Target, the Arabidopsis thaliana protein HUA2 (ENHANCER OF AG-4 protein 2), or a domain of it: EAAISRDAFEGMLETLSRTRESIGRATRLAIDCAKYGLASEVVELLIRKLESESHFHRKVDLFFLVDSITQHSHSQKGIAGASYVPTVQAALPRLLGAAAPPGTGASDNRRKCLKVLKLWLERKVFPESLLRRYIDDIRASG

Starting antibody Fv: VH: QVQLVESGGGLVKPGGSLRLSCAASGFTFSDYYMSWIRQAPGKGLEWVSYISSSGYDIYYADSVKGRFTISRDNAKSSLYLQMNSLRAEDTAVYYCARESLTDEYNPWSGYFDYWGQGTLVTVSS VL: DIQMTQSPSSLSASVGDRVTITCQASQDIDNYLNWYQQKPGKAPKLLIYDASNLKTGVPSRFSGSGSGTDFTFTISGLQPEDIATYYCQQYDNWPLTFGGGTKVEIK

Co-folded model of the target and the binder:
């Protein structure tokens, strides 16, 4: 049910690692949450986790999960899970602001987030003008 | 034993078309991302195109974008490259390559652990 | 596009020699760099992935090091069967790009 799926996803975030297995399991749970109409809650949870995270490498792990959810949603042409593309698009200012902050300590974060944005541009995940603007913003903040 | 066997190369005039095939065996084809990589005679390696295991994520080098189409048939364990509007600079040996993904999540790619023998495409008037 | 500058373009060495090949990326690519061997008339073969990891079954005389922009590939004791052209390849960003190759010959 919805409460069980959300709790399982939140629990998975506590042990998330940058492995294909870990991110894959968390992605599947996020897609299940979307089946219950919880995509906005999942994205808000990801924003809050990113904003509260003090370790830059953990911010990258969380943003790579955002990428996995987004690309899975983009590749699904049907209904289930498809709601993440527009939901993530609306949240990009907060997601990127938290994952790729300015300053010398986060230069690797900005580089990795730029790589994801360029990939989204090539795969046409979001509008080209929007992605180019975020790319330019991150480059300028460095 | 992992095997990749390319076919469909040959001589073609500029502006012509060819379709390359790659028959895969010895592994679960539908689990792997695949690429075409080419090598002009006496020259180095150039990546041409990439397709994800599901077939939904596709990339092309700028030099072939709009002219070449990569596709796969997972039921037949086969990879294809449709090449249209061929030019002299497309002359090369074309390799089919299997991408092995690292255990670490990386949104963009891995490395090519197995390659076929190649098939020669010659574009000449 | 990320340009990969490989040097030297060719070299000649004796059996038993230490051979060093370098590869320089036009921007920071972390450790997302691979090395391939291509023997004459054959398809390329992966030797090293992620800058320094030796693929299973590859002889230990082959090694790689580096991160960022500067990478080194070494053969610690050159053997006759190592006659080949060696290529670096980055996978940090699309399009995937290769170095120009280093042809290794025996004196």
């Amino acid at each position: 049910e919805a409460a069980i799926s959300r709790d399982a996803f939140e629990g998975m975030l506590e042990t998330l690692s940058r492995t294909r297995e870990s991110i894959g399991r968390a992605t599947r749970l996020a897609i299940d949450c979307a089946k219950y109409g919880l995509a906005s809650e999942v994205v808000e949870l990801l924003i809050r986790k990113l904003e509260s995270e003090s370790h830059f490498h953990r911010k990258v792990d969380l943003f790579f999960l955002v990428d996995s959810i987004t690309q899975h949603s983009h590749s699904q042409k049907g209904i289930a899970g498809a709601s993440y593309v527009p939901t993530v698009q609306a949240a990009l200012p907060r997601l990127l602001g938290a994952a790729a902050p300015p300053g010398t300590g986060a230069s690797d974060n900005r580089r990795k987030c730029l790589k994801v944005l360029k990939l989204w541009l090539e795969r046409k995940v979001f509008p080209e003008s929007l992605l180019r603007r975020y790319i330019d913003d991150i480059r300028a903040s460095g | 034993q992992v095997q990749l066997v390319e076919s469909g190369g040959g001589l073609v005039k500029p502006g012509g078309s060819l379709r390359l095939s790659c028959a895969a065996s010895g592994f679960t084809f539908s689990d792997y991302y695949m690429s075409w990589i080419r090598q002009a005679p006496g020259k180095g390696l150039e990546w041409v195109s990439y397709i994800s295991s599901s077939g939904y994520d596709i990339y092309y080098a700028d030099s072939v974008k709009g002219r070449f189409t990569i596709s796969r048939d997972n039921a037949k364990s086969s990879l294809y490259l449709q090449m249209n509007s061929l030019r002299a600079e497309d002359t090369a040996v074309y390799y089919c390559a299997r991408e092995s993904l690292t255990d670490e999540y990386n949104p963009w790619s891995g490395y090519f652990d197995y390659w076929g023998q190649g098939t020669l495409v010659t574009v000449s008037s | 596009d990320i340009q990969m500058t490989q040097s030297p373009s060719s070299l000649s060495a004796s059996v038993g020699d230490r051979v060093t090949i370098t590869c320089q990326a036009s921007q920071d690519i972390d450790n997302y760099l691979n090395w391939y061997q291509q023997k004459p008339g054959k398809a390329p073969k992966l030797l090293i992935y992620d800058a320094s990891n030796l693929k299973t079954g590859v002889p230990s005389r082959f090694s790689g090091s580096g991160s960022g922009t500067d990478f080194t590939f070494t053969i610690s004791g050159l053997q006759p069967e190592d006659i080949a052209t060696y290529y670096c390849q980055q996978y940090d960003n699309w399009p995937l790009t290769f170095g120009g190759g280093t042809k290794v010959e025996i004196k």

The site is mostly helical. It combines basic residues (including R20, R111, K112, K115, K118 and R123), acids (D67, D108 and E122) and nonpolar side chains such as I23, F64 and L119. Binder residues are marked VH or VL, unmarked ones belong to the target, and numbering is sequential along each chain. All structures and binding outcomes here come from computation, not measurement.

## Step 1

The edits are VH L101Q/E104K/Y105W and VL Y32Q/W94L. The starting Fv has no reliable placement on the target, so the old contacts are unknown. The variant probably underperforms in silico, and the start remains the baseline. It cannot be placed reliably either, leaving no structural explanation.

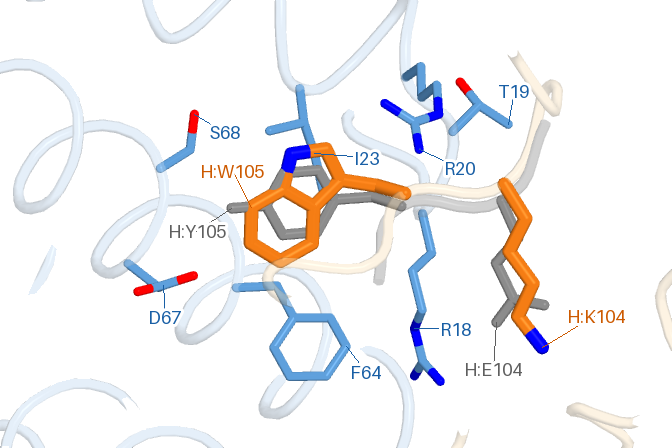
VH E104K/Y105W with R18, R20 and F64, showing old side chains in gray, new ones in orange and target residues in blue. The close-ups each come from a single predicted structure, whose polar contacts are dashed; the text counts only contacts that most of the models share.

## Step 2

VH Y56S/D57W/D103R and VL N93D/W94R also replace residues with unknown contacts. This design is predicted to bind far better and becomes the baseline.

A defined pose emerges: VH W57 rests against H74 and R123, and VH R103 forms a backbone-to-backbone hydrogen bond with R20. VL R94 makes a salt bridge with E122, despite lying near the positive R123. VH S56 and VL D93 have no steady contacts. Aromatic packing and charge pairing plausibly help, but no single edit can be credited.

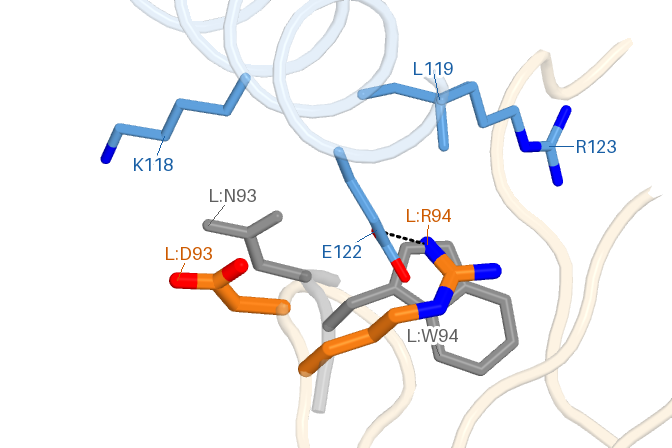
VL N93D/W94R with K118, L119, E122 and R123.

## Step 3

In VH S35H/W57S/Y105S, the first position has no steady contact, while VH W57 touches H74 and R123. VH Y105 nestles among R20, I23, F64 and S68 and hydrogen-bonds to D67 and the backbones of R18 and S68.

The set is predicted to diminish binding greatly and is dropped. The pose shifts, with VH S57 against E122 and VH S105 against T19 and R20, and VH residues 102 to 104 lose contacts with R18 and R20. Removing two large rings probably takes away anchoring surface.

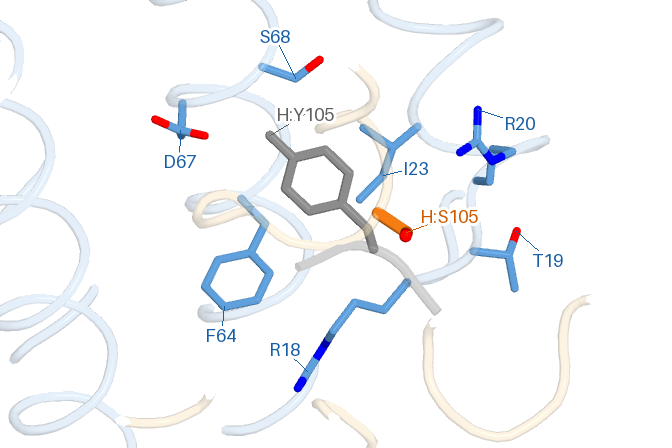
VH Y105S with R20, I23, F64, D67 and S68.

## Step 4

VH T102V alters a CDR-H3 residue whose backbone hydrogen-bonds to R20. Predicted binding is essentially unchanged, so the baseline stays. Valine keeps the bond, which needs no side-chain hydroxyl and may explain the tolerance.

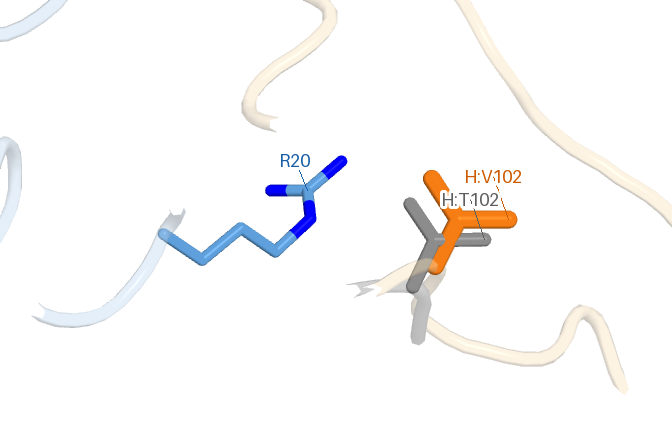
VH T102V beside R20.

## Step 5

VH S35H, on its own, changes a CDR-H1 residue without a steady target contact. It performs about the same in silico and is not kept. Histidine also finds no partner. Elsewhere, gains such as a VH Y59 hydrogen bond to E122 may offset lost salt bridges to K112 and E122.

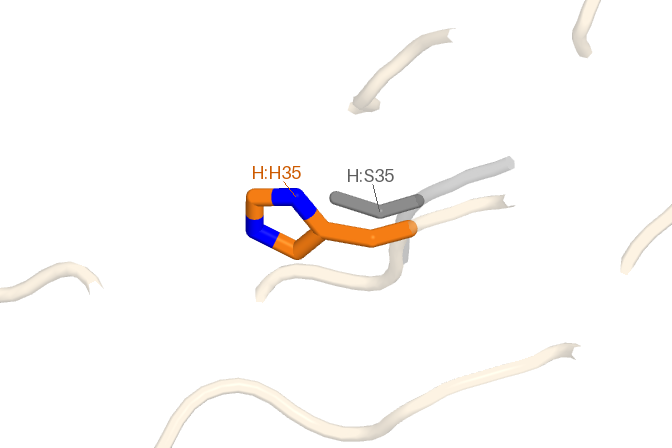
VH S35H, with no target residue close enough to draw.

## Step 6

The edits are VH Y59K/T102Q/W108E. Beforehand, VH Y59 grazes E122, VH T102 bonds to R20 through its backbone, and VH W108 lies against F64 and K115.

The combination is computed to be neutral, and the baseline holds. VH K59 gains a salt bridge with E122, VH Q102 keeps the backbone bond, and VH E108 only brushes K115 and L119. The new charge pair may compensate for lost aromatic packing.

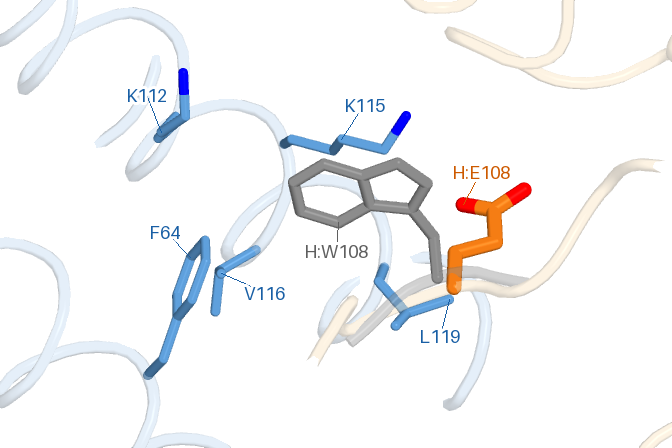
VH W108E with F64, K115 and L119.

## Step 7

VH D31E/W57Y comes with VL D30E. VH D31 has no steady partner, VH W57 touches H74 and R123, and VL D30 forms salt bridges with R111 and K112 near the acidic D108.

Together the edits are predicted to boost binding greatly, giving a new baseline. VH Y57 keeps the ring contacts, adds S75, and hydrogen-bonds to H74 and the Q71 backbone. Neighboring VH S56 now engages S75. VL E30 retains both bridges and leans on R111, while VH E31 stays unengaged. A ring with a hydroxyl seems well suited to the polar patch around H74, though its share is not isolated.

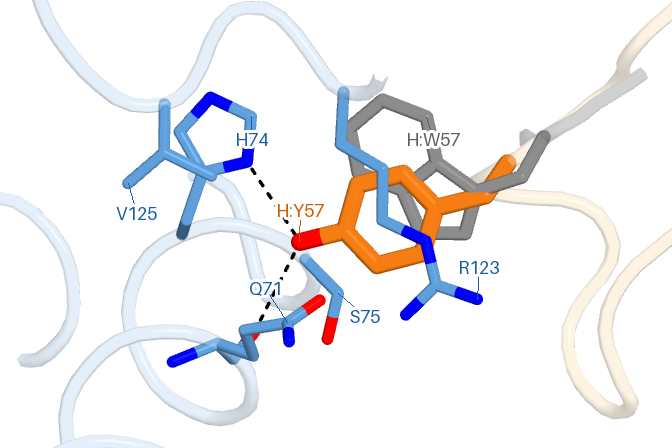
VH W57Y with Q71, H74, S75 and R123.

## Step 8

VH Y33E replaces a tyrosine hydrogen-bonded to R123, and VL E30Y replaces the acid paired with R111 and K112. The pair is computed to be unfavorable and is discarded.

VH E33 scarcely reaches R123 despite its complementary charge. VL Y30 touches R111 and hydrogen-bonds to D108 but cannot form salt bridges. Bonds from VH Y50 to E122 and VH S56 to S75 also vanish, so the cost may be spread over several contacts.

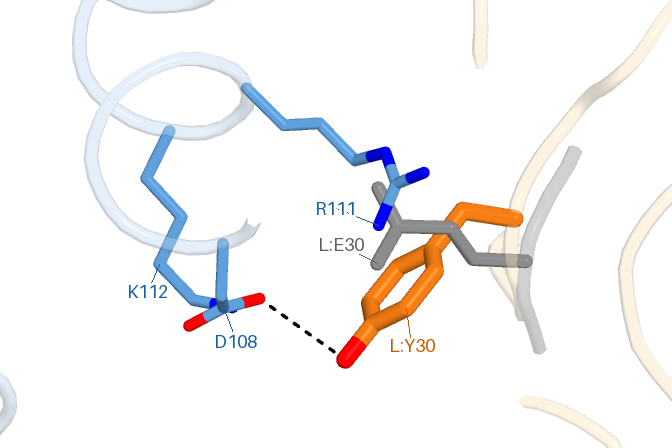
VL E30Y with D108, R111 and K112.

## Step 9

VH S100T/S109A changes two CDR-H3 serines lacking steady target contacts. The variant is predicted to bind about as well as the baseline, which stays. Neither new residue engages the target, which may explain the indifference, although a few contacts elsewhere lapse.

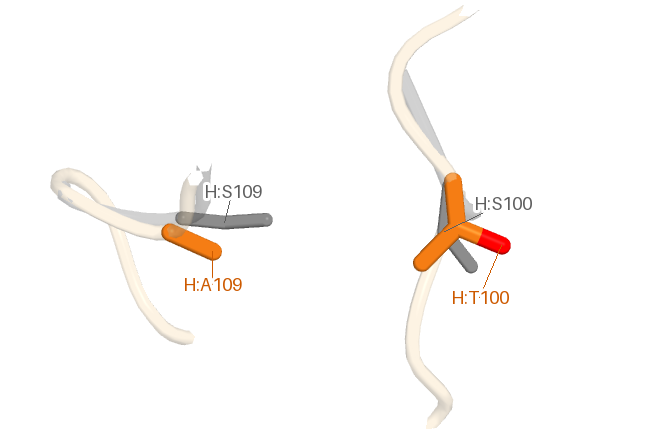
VH S100T/S109A, with no target residue within drawing range.

## Step 10

VH S35H, at a position without steady contacts, joins VL E30Y, at the acid bridging to R111 and K112. The computed effect is negligible, and neither is kept.

VL Y30 again touches R111 and bonds to D108, while VH H35 remains unengaged. Added contacts with R20, K115 and V116 may balance losses at H74 and S75. This tolerance points to VH Y33E as the likelier liability in step 8.

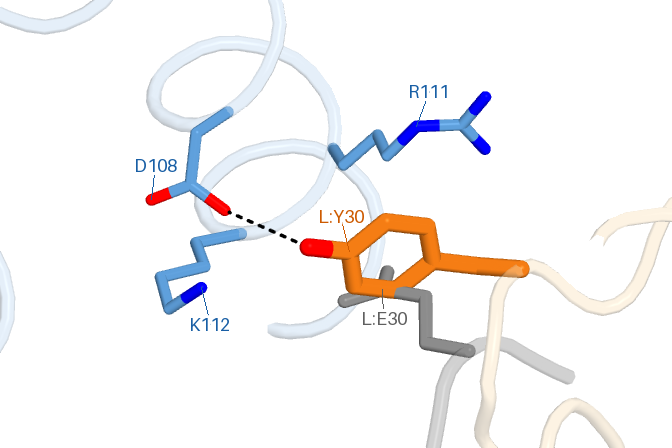
VL E30Y beside D108, R111 and K112.

## Step 11

VH S35H/S109A and VL E30Y replace two serines without steady partners and the same bridging glutamate. The set is predicted to stabilize the complex and becomes the baseline.

VL Y30 rests on R111, and neither VH H35 nor VH A109 holds a target contact. Packing appears between VH Y50 and E122 and between VH L101 and R20, while VH P107 trades F64 for L119. Each edit has appeared in a neutral variant, so the benefit may come from a joint adjustment of the loops. Direct contacts do not explain it.

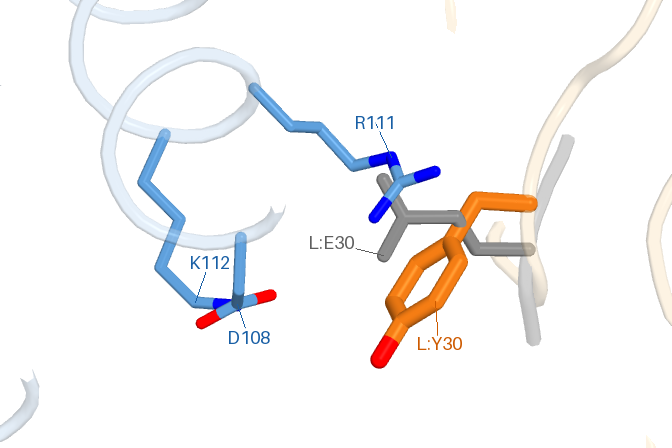
VL E30Y shown with D108, R111 and K112.

## Step 12

VH E31D restores the starting residue at a CDR-H1 position with no steady contact. Predicted binding holds level, and the baseline keeps glutamate. Aspartate is equally unengaged, suggesting that the gain in step 7 comes from the other edits.

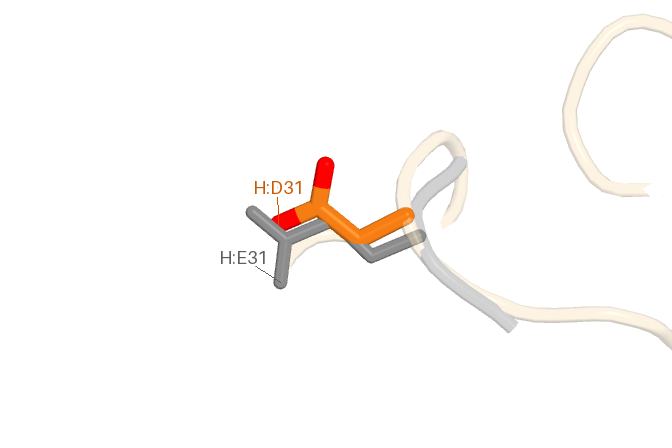
VH E31D, with no target residue near enough to show.

## Step 13

The edits are VH Y50E/W108Q and VL D93R. In the baseline, VH Y50 hydrogen-bonds to E122 and R123, VH W108 lies against F64, K112 and K115, and VL D93 forms a salt bridge with K118.

The variant is predicted to bind far worse and is set aside. VH E50 only skims R123, VH Q108 exchanges the packing for a hydrogen bond to R123, and VL R93 sits near the positive K118 and R139. Repulsion and lost ring contacts are both plausible causes, though step 6 shows that losing VH W108 can be tolerated in another combination.

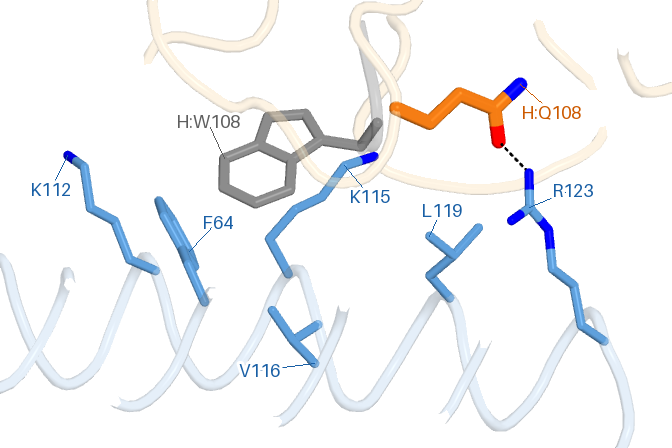
VH W108Q with F64, K112, K115 and R123.

## Step 14

VH Y105S alone shortens the residue that contacts R18, I23, F64 and S68 and hydrogen-bonds to D67. It is predicted to destabilize the complex severely, and the baseline stands. The Fv no longer has a reliable placement, suggesting that this tyrosine anchors CDR-H3 through packing and polar bonds beyond serine's reach.

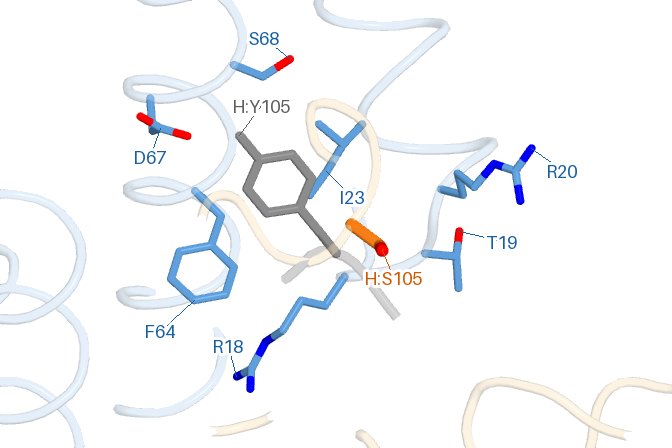
VH Y105S with R18, I23, F64, D67 and S68.

## The resulting design

The best design is that of step 11, which has a confidently modelled interface and is predicted to bind far better than the start. It carries VH D31E/S35H/Y56S/D57Y/D103R/S109A and VL D30Y/N93D/W94R.

Its sequence: VH: QVQLVESGGGLVKPGGSLRLSCAASGFTFSEYYMHWIRQAPGKGLEWVSYISSSGSYIYYADSVKGRFTISRDNAKSSLYLQMNSLRAEDTAVYYCARESLTREYNPWAGYFDYWGQGTLVTVSS VL: DIQMTQSPSSLSASVGDRVTITCQASQDIYNYLNWYQQKPGKAPKLLIYDASNLKTGVPSRFSGSGSGTDFTFTISGLQPEDIATYYCQQYDDRPLTFGGGTKVEIK

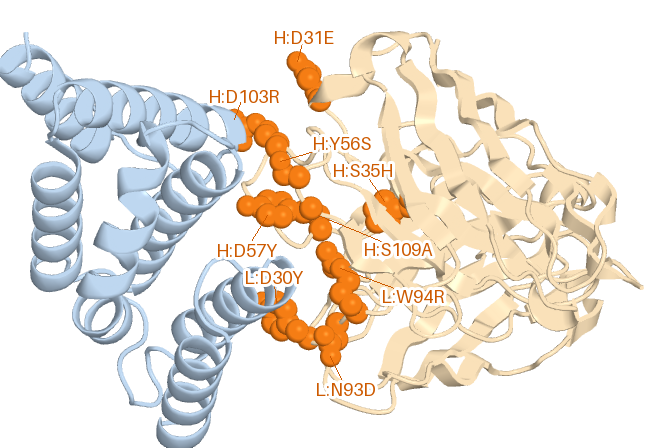
The whole final complex, with the target pale blue, the binder pale orange and side chains that differ from the start as orange spheres.

## What this target wants

The predictions favor tyrosines that both pack and hydrogen-bond. The clearest case is VH Y105, beside I23, F64 and D67. Evidence from combined edits supports VH Y57 at H74 and S75, VH Y33 at R123, and VH Y50 at E122 and R123.

The modelled interface also matches charges locally: VL D92 with K115, VL D93 with K118, and VL R94 with E122. VH W108 adds packing against F64 and nearby lysines. VH positions 102 and 103 hold R20 through their backbones, and the former tolerates several side chains. VL position 30 accepts an acid or tyrosine, depending on accompanying edits.

Above all, the predictions argue against serine at VH 105. They also disfavor combinations that put glutamate at VH 33 or VH 50, or arginine at VL 93. Although the site is rich in basic residues, added negative charge is no dependable substitute for a well-placed ring.